# Reading an Antibody Interface on a Bacterial mRNA Interferase

## The site and the starting antibody

One tyrosine stands out on this target: three residues of the antibody's heavy chain meet at it. The target is a bacterial mRNA interferase, an enzyme that cuts messenger RNA.

Target sequence: MKRGDVYWINFDPPRGRRPTVVIQNDIGNEVSGTIIVAIITTALRGKSYPTDVVLPDGILPQKNSRVLAGTIITIKKEDLGDYETSLPPDIMEQIDSALRVSLALDD

Starting antibody, heavy and light variable domains: VH: EVQLVESGGGLVQPGGSLRLSCSASGFTFDNYKMHWVRQVPGKGLVWISFTNSDEDTIAYADSVRGRFIISRDNAKNTLYLEMNNLRGEDTAVYYCARLDPRDNDWGQGTLVTVSS VL: DIQLTQSPDSLAVSLGERATINCKSSQSLRLPGSKYSLLNWYQQRPGQPPRLLIHWASERSSGVPDRFSGSGFGTDFTLTITSLQAEDVAIYYCQQDLRGRWTFGQGTKLEIK

Modelled complex:
Amino acid sequence: MKRGDVYWINFDPPRGRRPTVVIQNDIGNEVSGTIIVAIITTALRGKSYPTDVVLPDGILPQKNSRVLAGTIITIKKEDLGDYETSLPPDIMEQIDSALRVSLALDD
Amino acid sequence: EVQLVESGGGLVQPGGSLRLSCSASGFTFDNYKMHWVRQVPGKGLVWISFTNSDEDTIAYADSVRGRFIISRDNAKNTLYLEMNNLRGEDTAVYYCARLDPRDNDWGQGTLVTVSS
Amino acid sequence: DIQLTQSPDSLAVSLGERATINCKSSQSLRLPGSKYSLLNWYQQRPGQPPRLLIHWASERSSGVPDRFSGSGFGTDFTLTITSLQAEDVAIYYCQQDLRGRWTFGQGTKLEIK
């Protein structure tokens, strides 16, 4: 697995089954028993945050997906479900920018 | 090293059945969609089917829908293709594959010949 | 379904020269808001399974030499092979995977002149 890969994870209710994007660096992805991911959702909750990244239609089976750079979770490698796809570099650049804002990096 | 090894091809009469297997190693099989792609000798590649790891998302090309059944056994790292009511047009080399942007791997293929 | 049409069907190119293969899609393969399109290029040498060369229209896959490059956007795509070598004799396929459908072009045979 590599940074930018999208995996499905079965979370405990009420979150349930969600796609997630790997945001951990690839050294950690290789050697660690844990992986850091950001949640992907289609849920419209009436609020949108500046750190949300809208994914283009066609890259995931679902339309209207967005990456939640404010919802970062550490999980065990064995809890990863299906690999879905990998995000192209320019989309990952948007996610990187959103993560910097979310985590107050560089400012 | 990733390896995909197809087996079960052979000669079969029209209307017959055949079951192909694909043994996988070198990656976490349970995490990946798996595909069958075929190639009529001297012709181009044609996608046939895929299944996700849980077998809850499956698709078929129209030419094989209702006749072919894709399945997998994650405990054995094995992908299957059950082919029923075979026709001459099903004569091809059948490849097992991963078709993802960073994880793209093909077996050597197994030949299925449908002939009287 | 999305149809992919390659041109030419075959070509012969001298060693060390440049080969160009085109692929046209019946529908746009672009990812809106991205510079990438969901088009891939494969090489199939005689008697071998296909090998992925290019993904997302322009990204070289791991282990693929720099002389292979992909370009194009939306519906029109090009595979370019510079400094052609004997080992590049193969059939080349474009392939799309937009919306959970996998479609291949008819193939382009490359020979040494």

Residues are numbered sequentially along each chain. Everything here, structures and outcomes alike, comes from computation and not from measurement, so whether any of these designs really binds is unknown.

The distinctive tyrosine is the target's Y83. In the starting model, heavy N31 makes a backbone-to-backbone hydrogen bond with it, while heavy Y32 and heavy D100 pack against it. Nearby, heavy R102 forms a salt bridge with the target's D5. The light chain covers a different stretch: its first loop (CDR-L1) lies along the target's P56, I59, P88, P89 and D90, light W56 packs over S86 to P89, and light L98 rests on G58.

Each step below mutates the working design, meaning the best one so far. Try to guess each answer before reading it.

## Light chain, first loop: the proline and aspartate edge

Q: Does predicted binding rise after Y to L at position 36 of the light chain?

A: No, it falls, and by a large margin in the prediction, so the working design stays as it is. Light Y36 sits in CDR-L1 and packs on the target's P88, P89 and D90. The model finds no reliable placement for L36. Leucine is greasy but has neither an aromatic ring nor a hydroxyl, which probably suits this mixed surface less well.

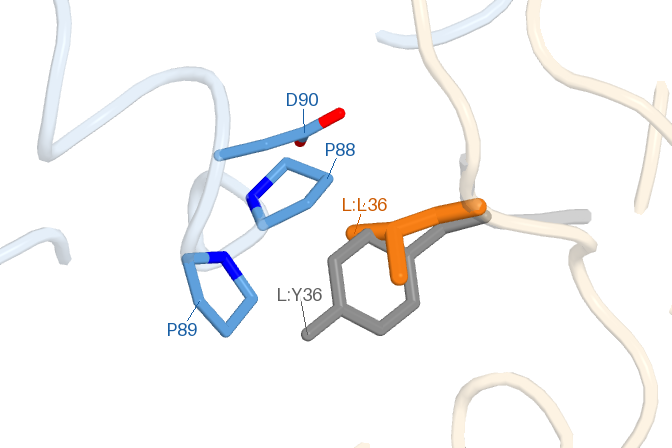
Light Y to L at position 36, with the old side chain in gray, the new one in orange and the target's P88, P89 and D90 in blue. In every panel, a dashed line is a polar contact in that particular model; the discussion ignores those that don't recur across predictions.

Q: How does light Y to F at position 36 stack up against the working design on predicted binding?

A: Behind it, plainly but not drastically, and the mutation is dropped. F36 still packs on the target's P88, P89 and D90, just as Y36 does. The only chemical difference is the missing hydroxyl, so that polar group likely matters, although the contacts themselves don't show how.

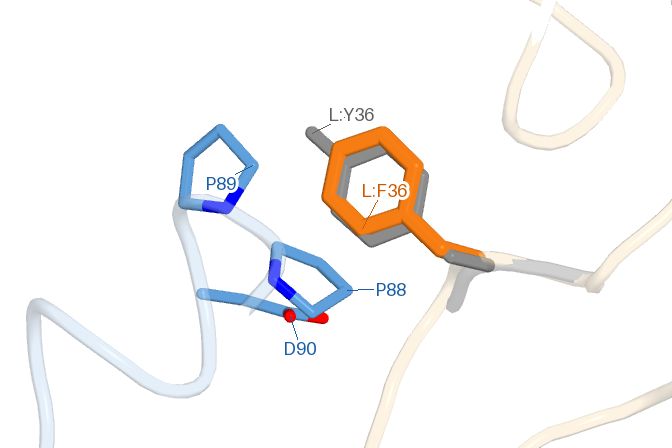
Light Y to F at position 36, beside the target's P88, P89 and D90.

Q: Would heavy N to S at position 52, together with light Y to L at position 36, count as an affinity-maturing change?

A: No, the pair is predicted to erode affinity severely, and the working design is kept. Heavy N52, in CDR-H2, only grazes the target's D82, whereas light Y36 has its full packing on P88, P89 and D90. Neither new residue gets a trustworthy position. Light Y36L also does badly alone, so it may account for much of the loss; the share due to heavy N52S can't be separated.

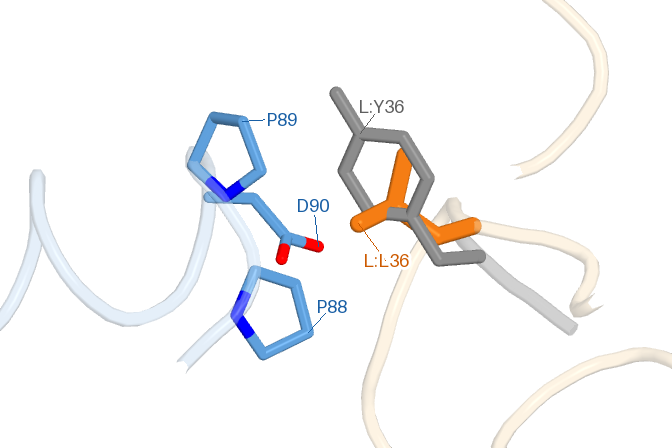
Light Y to L at position 36, with the target's P88, P89 and D90.

Q: Which way does predicted binding move with light P to Y at position 32 and light Y to T at position 36?

A: Sharply downward, and neither mutation is kept. Both positions are in CDR-L1. P32 lightly touches the target's P56 and D57, and Y36 packs on P88, P89 and D90; the model is unsure where either replacement goes. Threonine keeps a hydroxyl but has no ring, which may leave the prolines poorly covered. The two effects remain tangled.

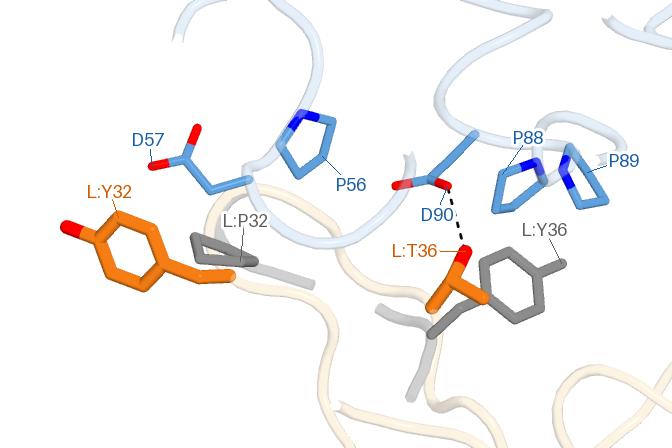
Light P to Y at position 32 and Y to T at position 36, near the target's P56, D57, P88, P89 and D90.

Q: Does predicted binding rise after light S to G at position 34 and light E to D at position 59?

A: No, it falls steeply, and the working design is unchanged. S34, in CDR-L1, hydrogen-bonds to the target's D90; E59, in CDR-L2, has only a marginal contact with P89. No dependable pose emerges for G34 or D59. Glycine has no side chain with which to replace serine's hydrogen bond, a likely part of the problem, but this step doesn't isolate it.

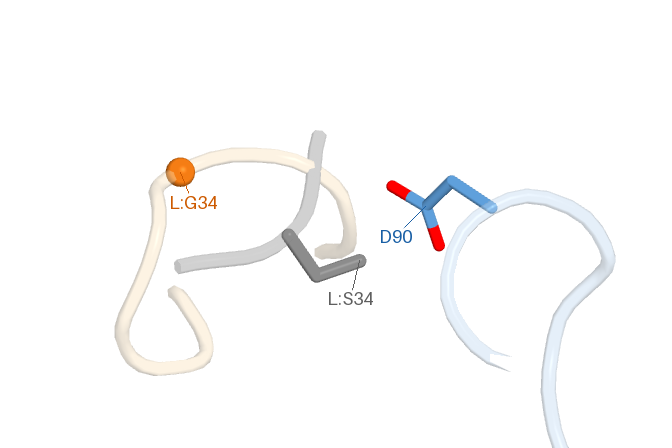
Light S to G at position 34, with the variant laid onto the earlier design's pose, beside the target's D90.

Q: How does light L to P at position 31 compare with the working design on predicted binding?

A: It ranks far behind, and L31 stays. In CDR-L1, L31 packs on the target's P56 and I59, a nonpolar pairing. The placement of P31 is too uncertain to read. Proline is also nonpolar, but it is more compact and stiffens the backbone, which may be why it can't stand in for leucine.

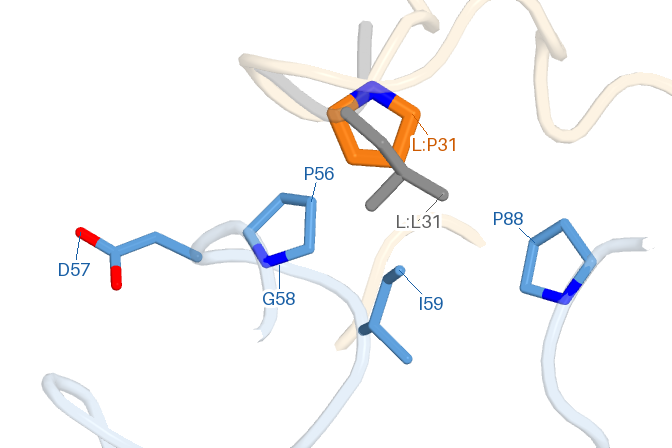
Light L to P at position 31, with the target's P56, D57, G58, I59 and P88.

## Heavy chain, first loop: beside the tyrosine

Q: Would heavy N to K at position 31 be considered an affinity-maturing change?

A: Yes, it is predicted to improve affinity, by a clear step, and K31 joins the working design. In CDR-H1, N31 offers a backbone-to-backbone hydrogen bond with the target's Y83. K31 keeps that bond, and its side chain adds a hydrogen bond to the backbone of the target's L80. Lysine's longer, charged side chain probably makes the extra reach possible.

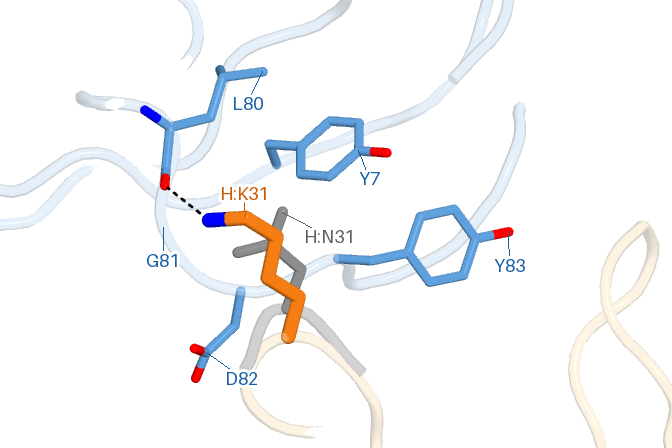
Heavy N to K at position 31, near the target's Y7, L80, G81, D82 and Y83.

## First loops of both chains

Q: Which direction does predicted binding take with light L to D at position 31?

A: Downward, by a wide margin, so the working design keeps L31. Leucine packs on the target's P56 and I59 here, while D31 has no pose worth trusting. A negative charge is a poor match for those nonpolar neighbors, which plausibly explains the drop.

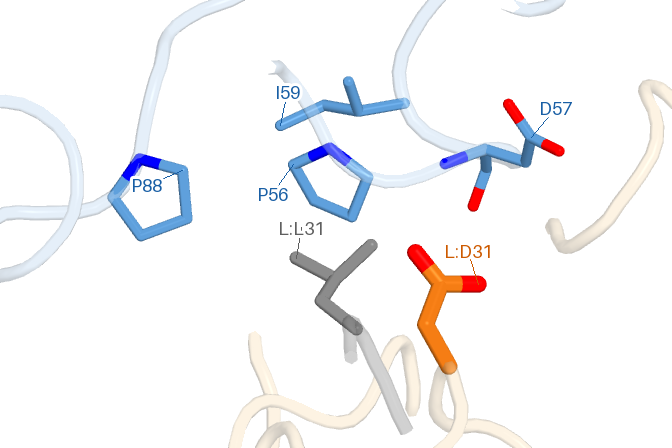
Light L to D at position 31, with the variant laid onto the earlier design's pose, near the target's P56, D57, I59 and P88.

Q: Does predicted binding rise after heavy Y to L at position 32 and light S to A at position 34?

A: No, it drops heavily, and both mutations are set aside. Heavy Y32, in CDR-H1, packs on the target's Y83; light S34 hydrogen-bonds to D90. The model commits to no clear position for either new side chain. One swap removes an aromatic ring and the other a hydroxyl, and either loss could contribute, but the step can't apportion blame.

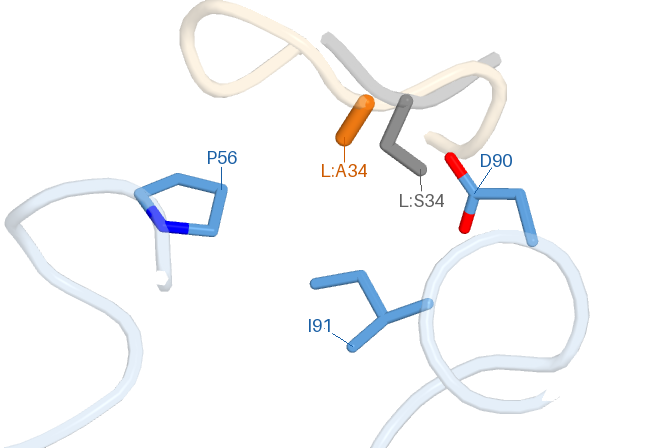
Light S to A at position 34, with the target's P56, D90 and I91.

Q: How do light P to T at position 32 and light Y to N at position 36, made together, stack up on predicted binding?

A: Far behind the working design, which carries on unchanged. T32 has a weaker contact with the target's P56 than P32 does. N36 still packs on P88 and gains a hydrogen bond to the backbone of D90, but loses its packing on P89 and D90; light L98 also loses G58. The new hydrogen bond apparently doesn't make up for the lost packing, though the two mutations aren't separated.

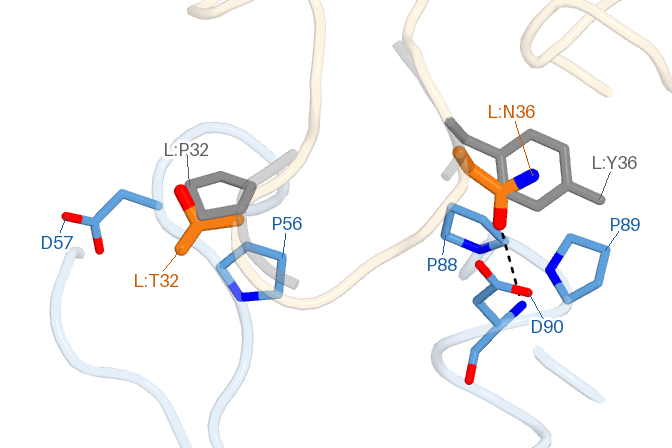
Light P to T at position 32 and Y to N at position 36, near the target's P56, D57, P88, P89 and D90.

Q: Would light L to Y at position 31 with light P to T at position 32 count as affinity-maturing?

A: No, the pair is predicted to weaken affinity, plainly though not drastically, and it isn't carried forward. Y31 keeps L31's packing on the target's P56 and I59 and adds P88, while T32 still packs on P56. The contacts therefore don't explain the decline, and neither mutation can be singled out.

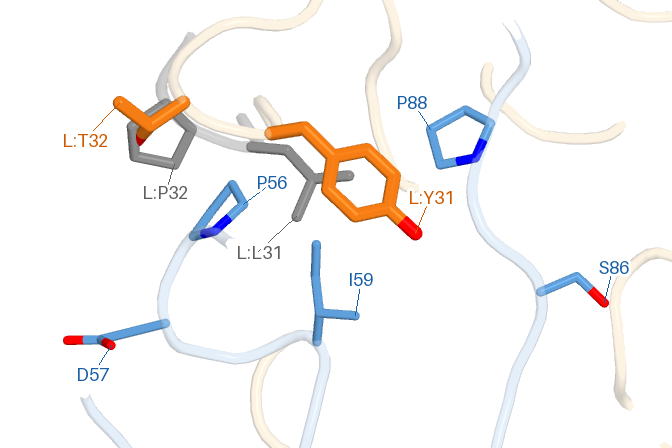
Light L to Y at position 31 and P to T at position 32, with the target's P56, D57, I59, S86 and P88.

## Light chain, third loop: over the glycine

Q: Which way does predicted binding go with light L to W at position 98 and light R to G at position 99?

A: Upward, by a clear step, and both mutations enter the working design. In CDR-L3, L98 packs on the target's G58; W98 covers both D57 and G58. R99 hardly meets G58, whereas G99 forms a backbone-to-backbone hydrogen bond with it. Tryptophan's larger surface probably helps, but the gain belongs to the pair.

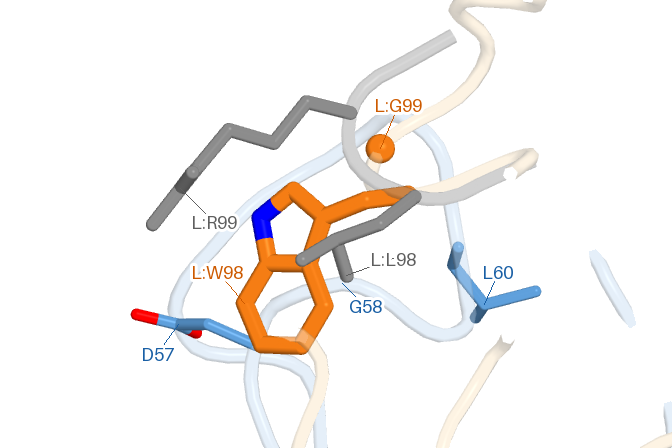
Light L to W at position 98 and R to G at position 99, beside the target's D57, G58 and L60.

## Light chain, first loop: from the aspartate to the loop's tip

Q: Does predicted binding rise after light S to L at position 34?

A: No, it falls a long way, and S34 remains. In the working design S34 hydrogen-bonds to the target's D90 and packs on I91. L34 has no firm placement. Leucine can't form a side-chain hydrogen bond, so it likely leaves the charged D90 without its partner.

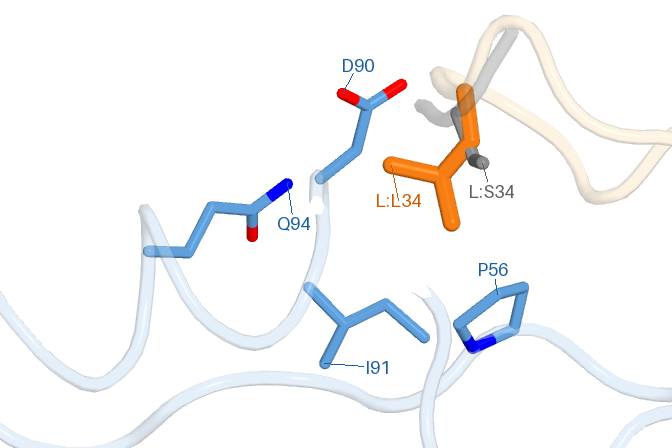
Light S to L at position 34, with the target's P56, D90, I91 and Q94.

Q: How does light S to R at position 34 compare with the working design on predicted binding?

A: Behind it, by a plain margin, so the mutation isn't kept. R34 gains much: hydrogen bonds to the target's Q94 and to the backbone of V54, and packing on P56, D90 and I91. On the heavy chain, K33 trades its hydrogen bond to the backbone of E84 for a salt bridge with E84. But serine's hydrogen bond to D90 is gone, as is light G33's backbone hydrogen bond to Q94. Losing the D90 bond may matter, yet the contacts don't fully explain the result.

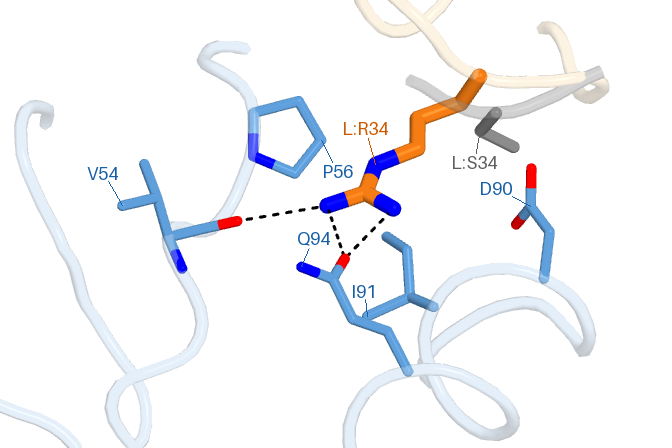
Light S to R at position 34, with the target's V54, P56, D90, I91 and Q94.

Q: Would light L to F at position 38 be considered an affinity-maturing change?

A: No, it is predicted to erode affinity badly, and L38 stays. L38, in CDR-L1, packs on the target's G58; F38 does too, and adds I59. Meanwhile light W98 loses D57, and light G99 loses its backbone hydrogen bond with G58. The bulkier ring probably disturbs the neighboring third loop.

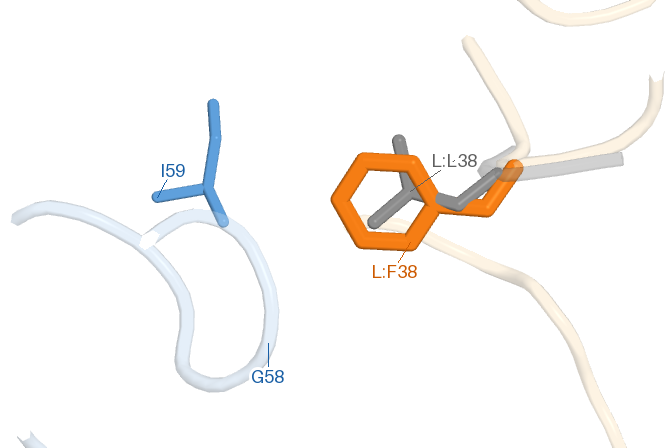
Light L to F at position 38, with the target's G58 and I59.

Q: Which direction does predicted binding move with light P to V at position 32?

A: Upward, by a clear step, and V32 becomes part of the working design. P32 has only a slight contact with the target's P56, and V32 has the same. Nothing in the contacts accounts for the gain.

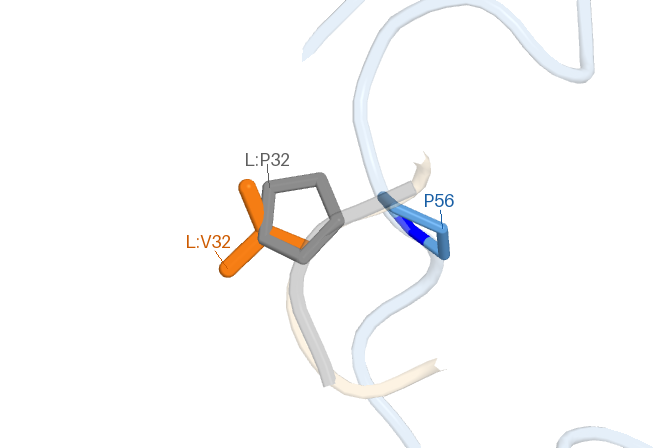
Light P to V at position 32, beside the target's P56.

Q: Does predicted binding rise after light L to N at position 31?

A: No, it falls by a large margin, and L31 is retained. In the working design L31 packs on the target's P56, I59 and P88; N31 keeps only P56. Asparagine is polar, so it is likely a poor substitute against these nonpolar side chains.

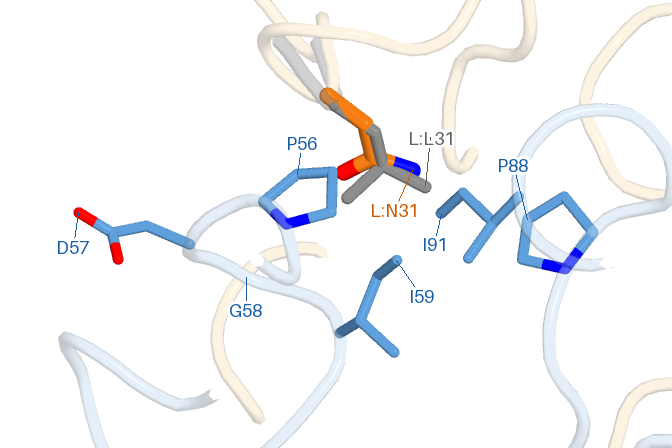
Light L to N at position 31, with the target's P56, D57, G58, I59, P88 and I91.

## The final design

The best design overall carries heavy N31K and light P32V, L98W and R99G. It is predicted to bind far better than the starting antibody.

Final sequence: VH: EVQLVESGGGLVQPGGSLRLSCSASGFTFDKYKMHWVRQVPGKGLVWISFTNSDEDTIAYADSVRGRFIISRDNAKNTLYLEMNNLRGEDTAVYYCARLDPRDNDWGQGTLVTVSS VL: DIQLTQSPDSLAVSLGERATINCKSSQSLRLVGSKYSLLNWYQQRPGQPPRLLIHWASERSSGVPDRFSGSGFGTDFTLTITSLQAEDVAIYYCQQDWGGRWTFGQGTKLEIK

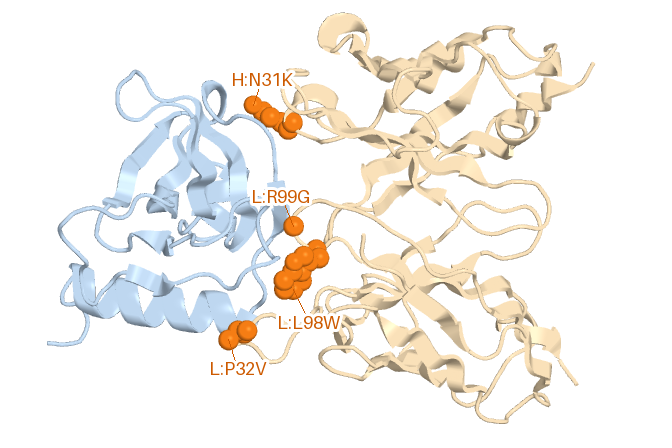
The whole final complex, with the target in pale blue, the binder in pale orange and the side chains that differ from the start as orange spheres.

## What this target wants from a binder

On the light chain, the predictions favor leucine at position 31, against the target's P56, I59 and P88. Proline, aspartate and asparagine all do far worse there; tyrosine is tested only alongside another mutation. Position 34 favors a small side chain that can hydrogen-bond to D90: leucine and arginine both lose ground, while glycine and alanine fail only in combinations. Position 36 favors tyrosine, with both its ring and its hydroxyl. Phenylalanine costs less than leucine, and threonine and asparagine are seen only in pairs.

Position 38 favors leucine over the bulkier phenylalanine. Position 32 favors valine, for reasons the contacts leave open. At positions 98 and 99, tryptophan and glycine are favored as a pair over D57 and G58.

On the heavy chain, position 31 favors a long side chain such as lysine, able to reach the backbone of L80 while the Y83 bond is kept. Heavy Y32 on Y83 and heavy R102 with D5 look worth preserving, but neither is tested alone. Heavy D54 sits close to the target's D82, with like charges facing each other, and remains an untested weak point.

Above all, the predictions advise against trading a well-fitted side chain for one that merely adds contacts: light R34 and F38 both gain some and still fall behind.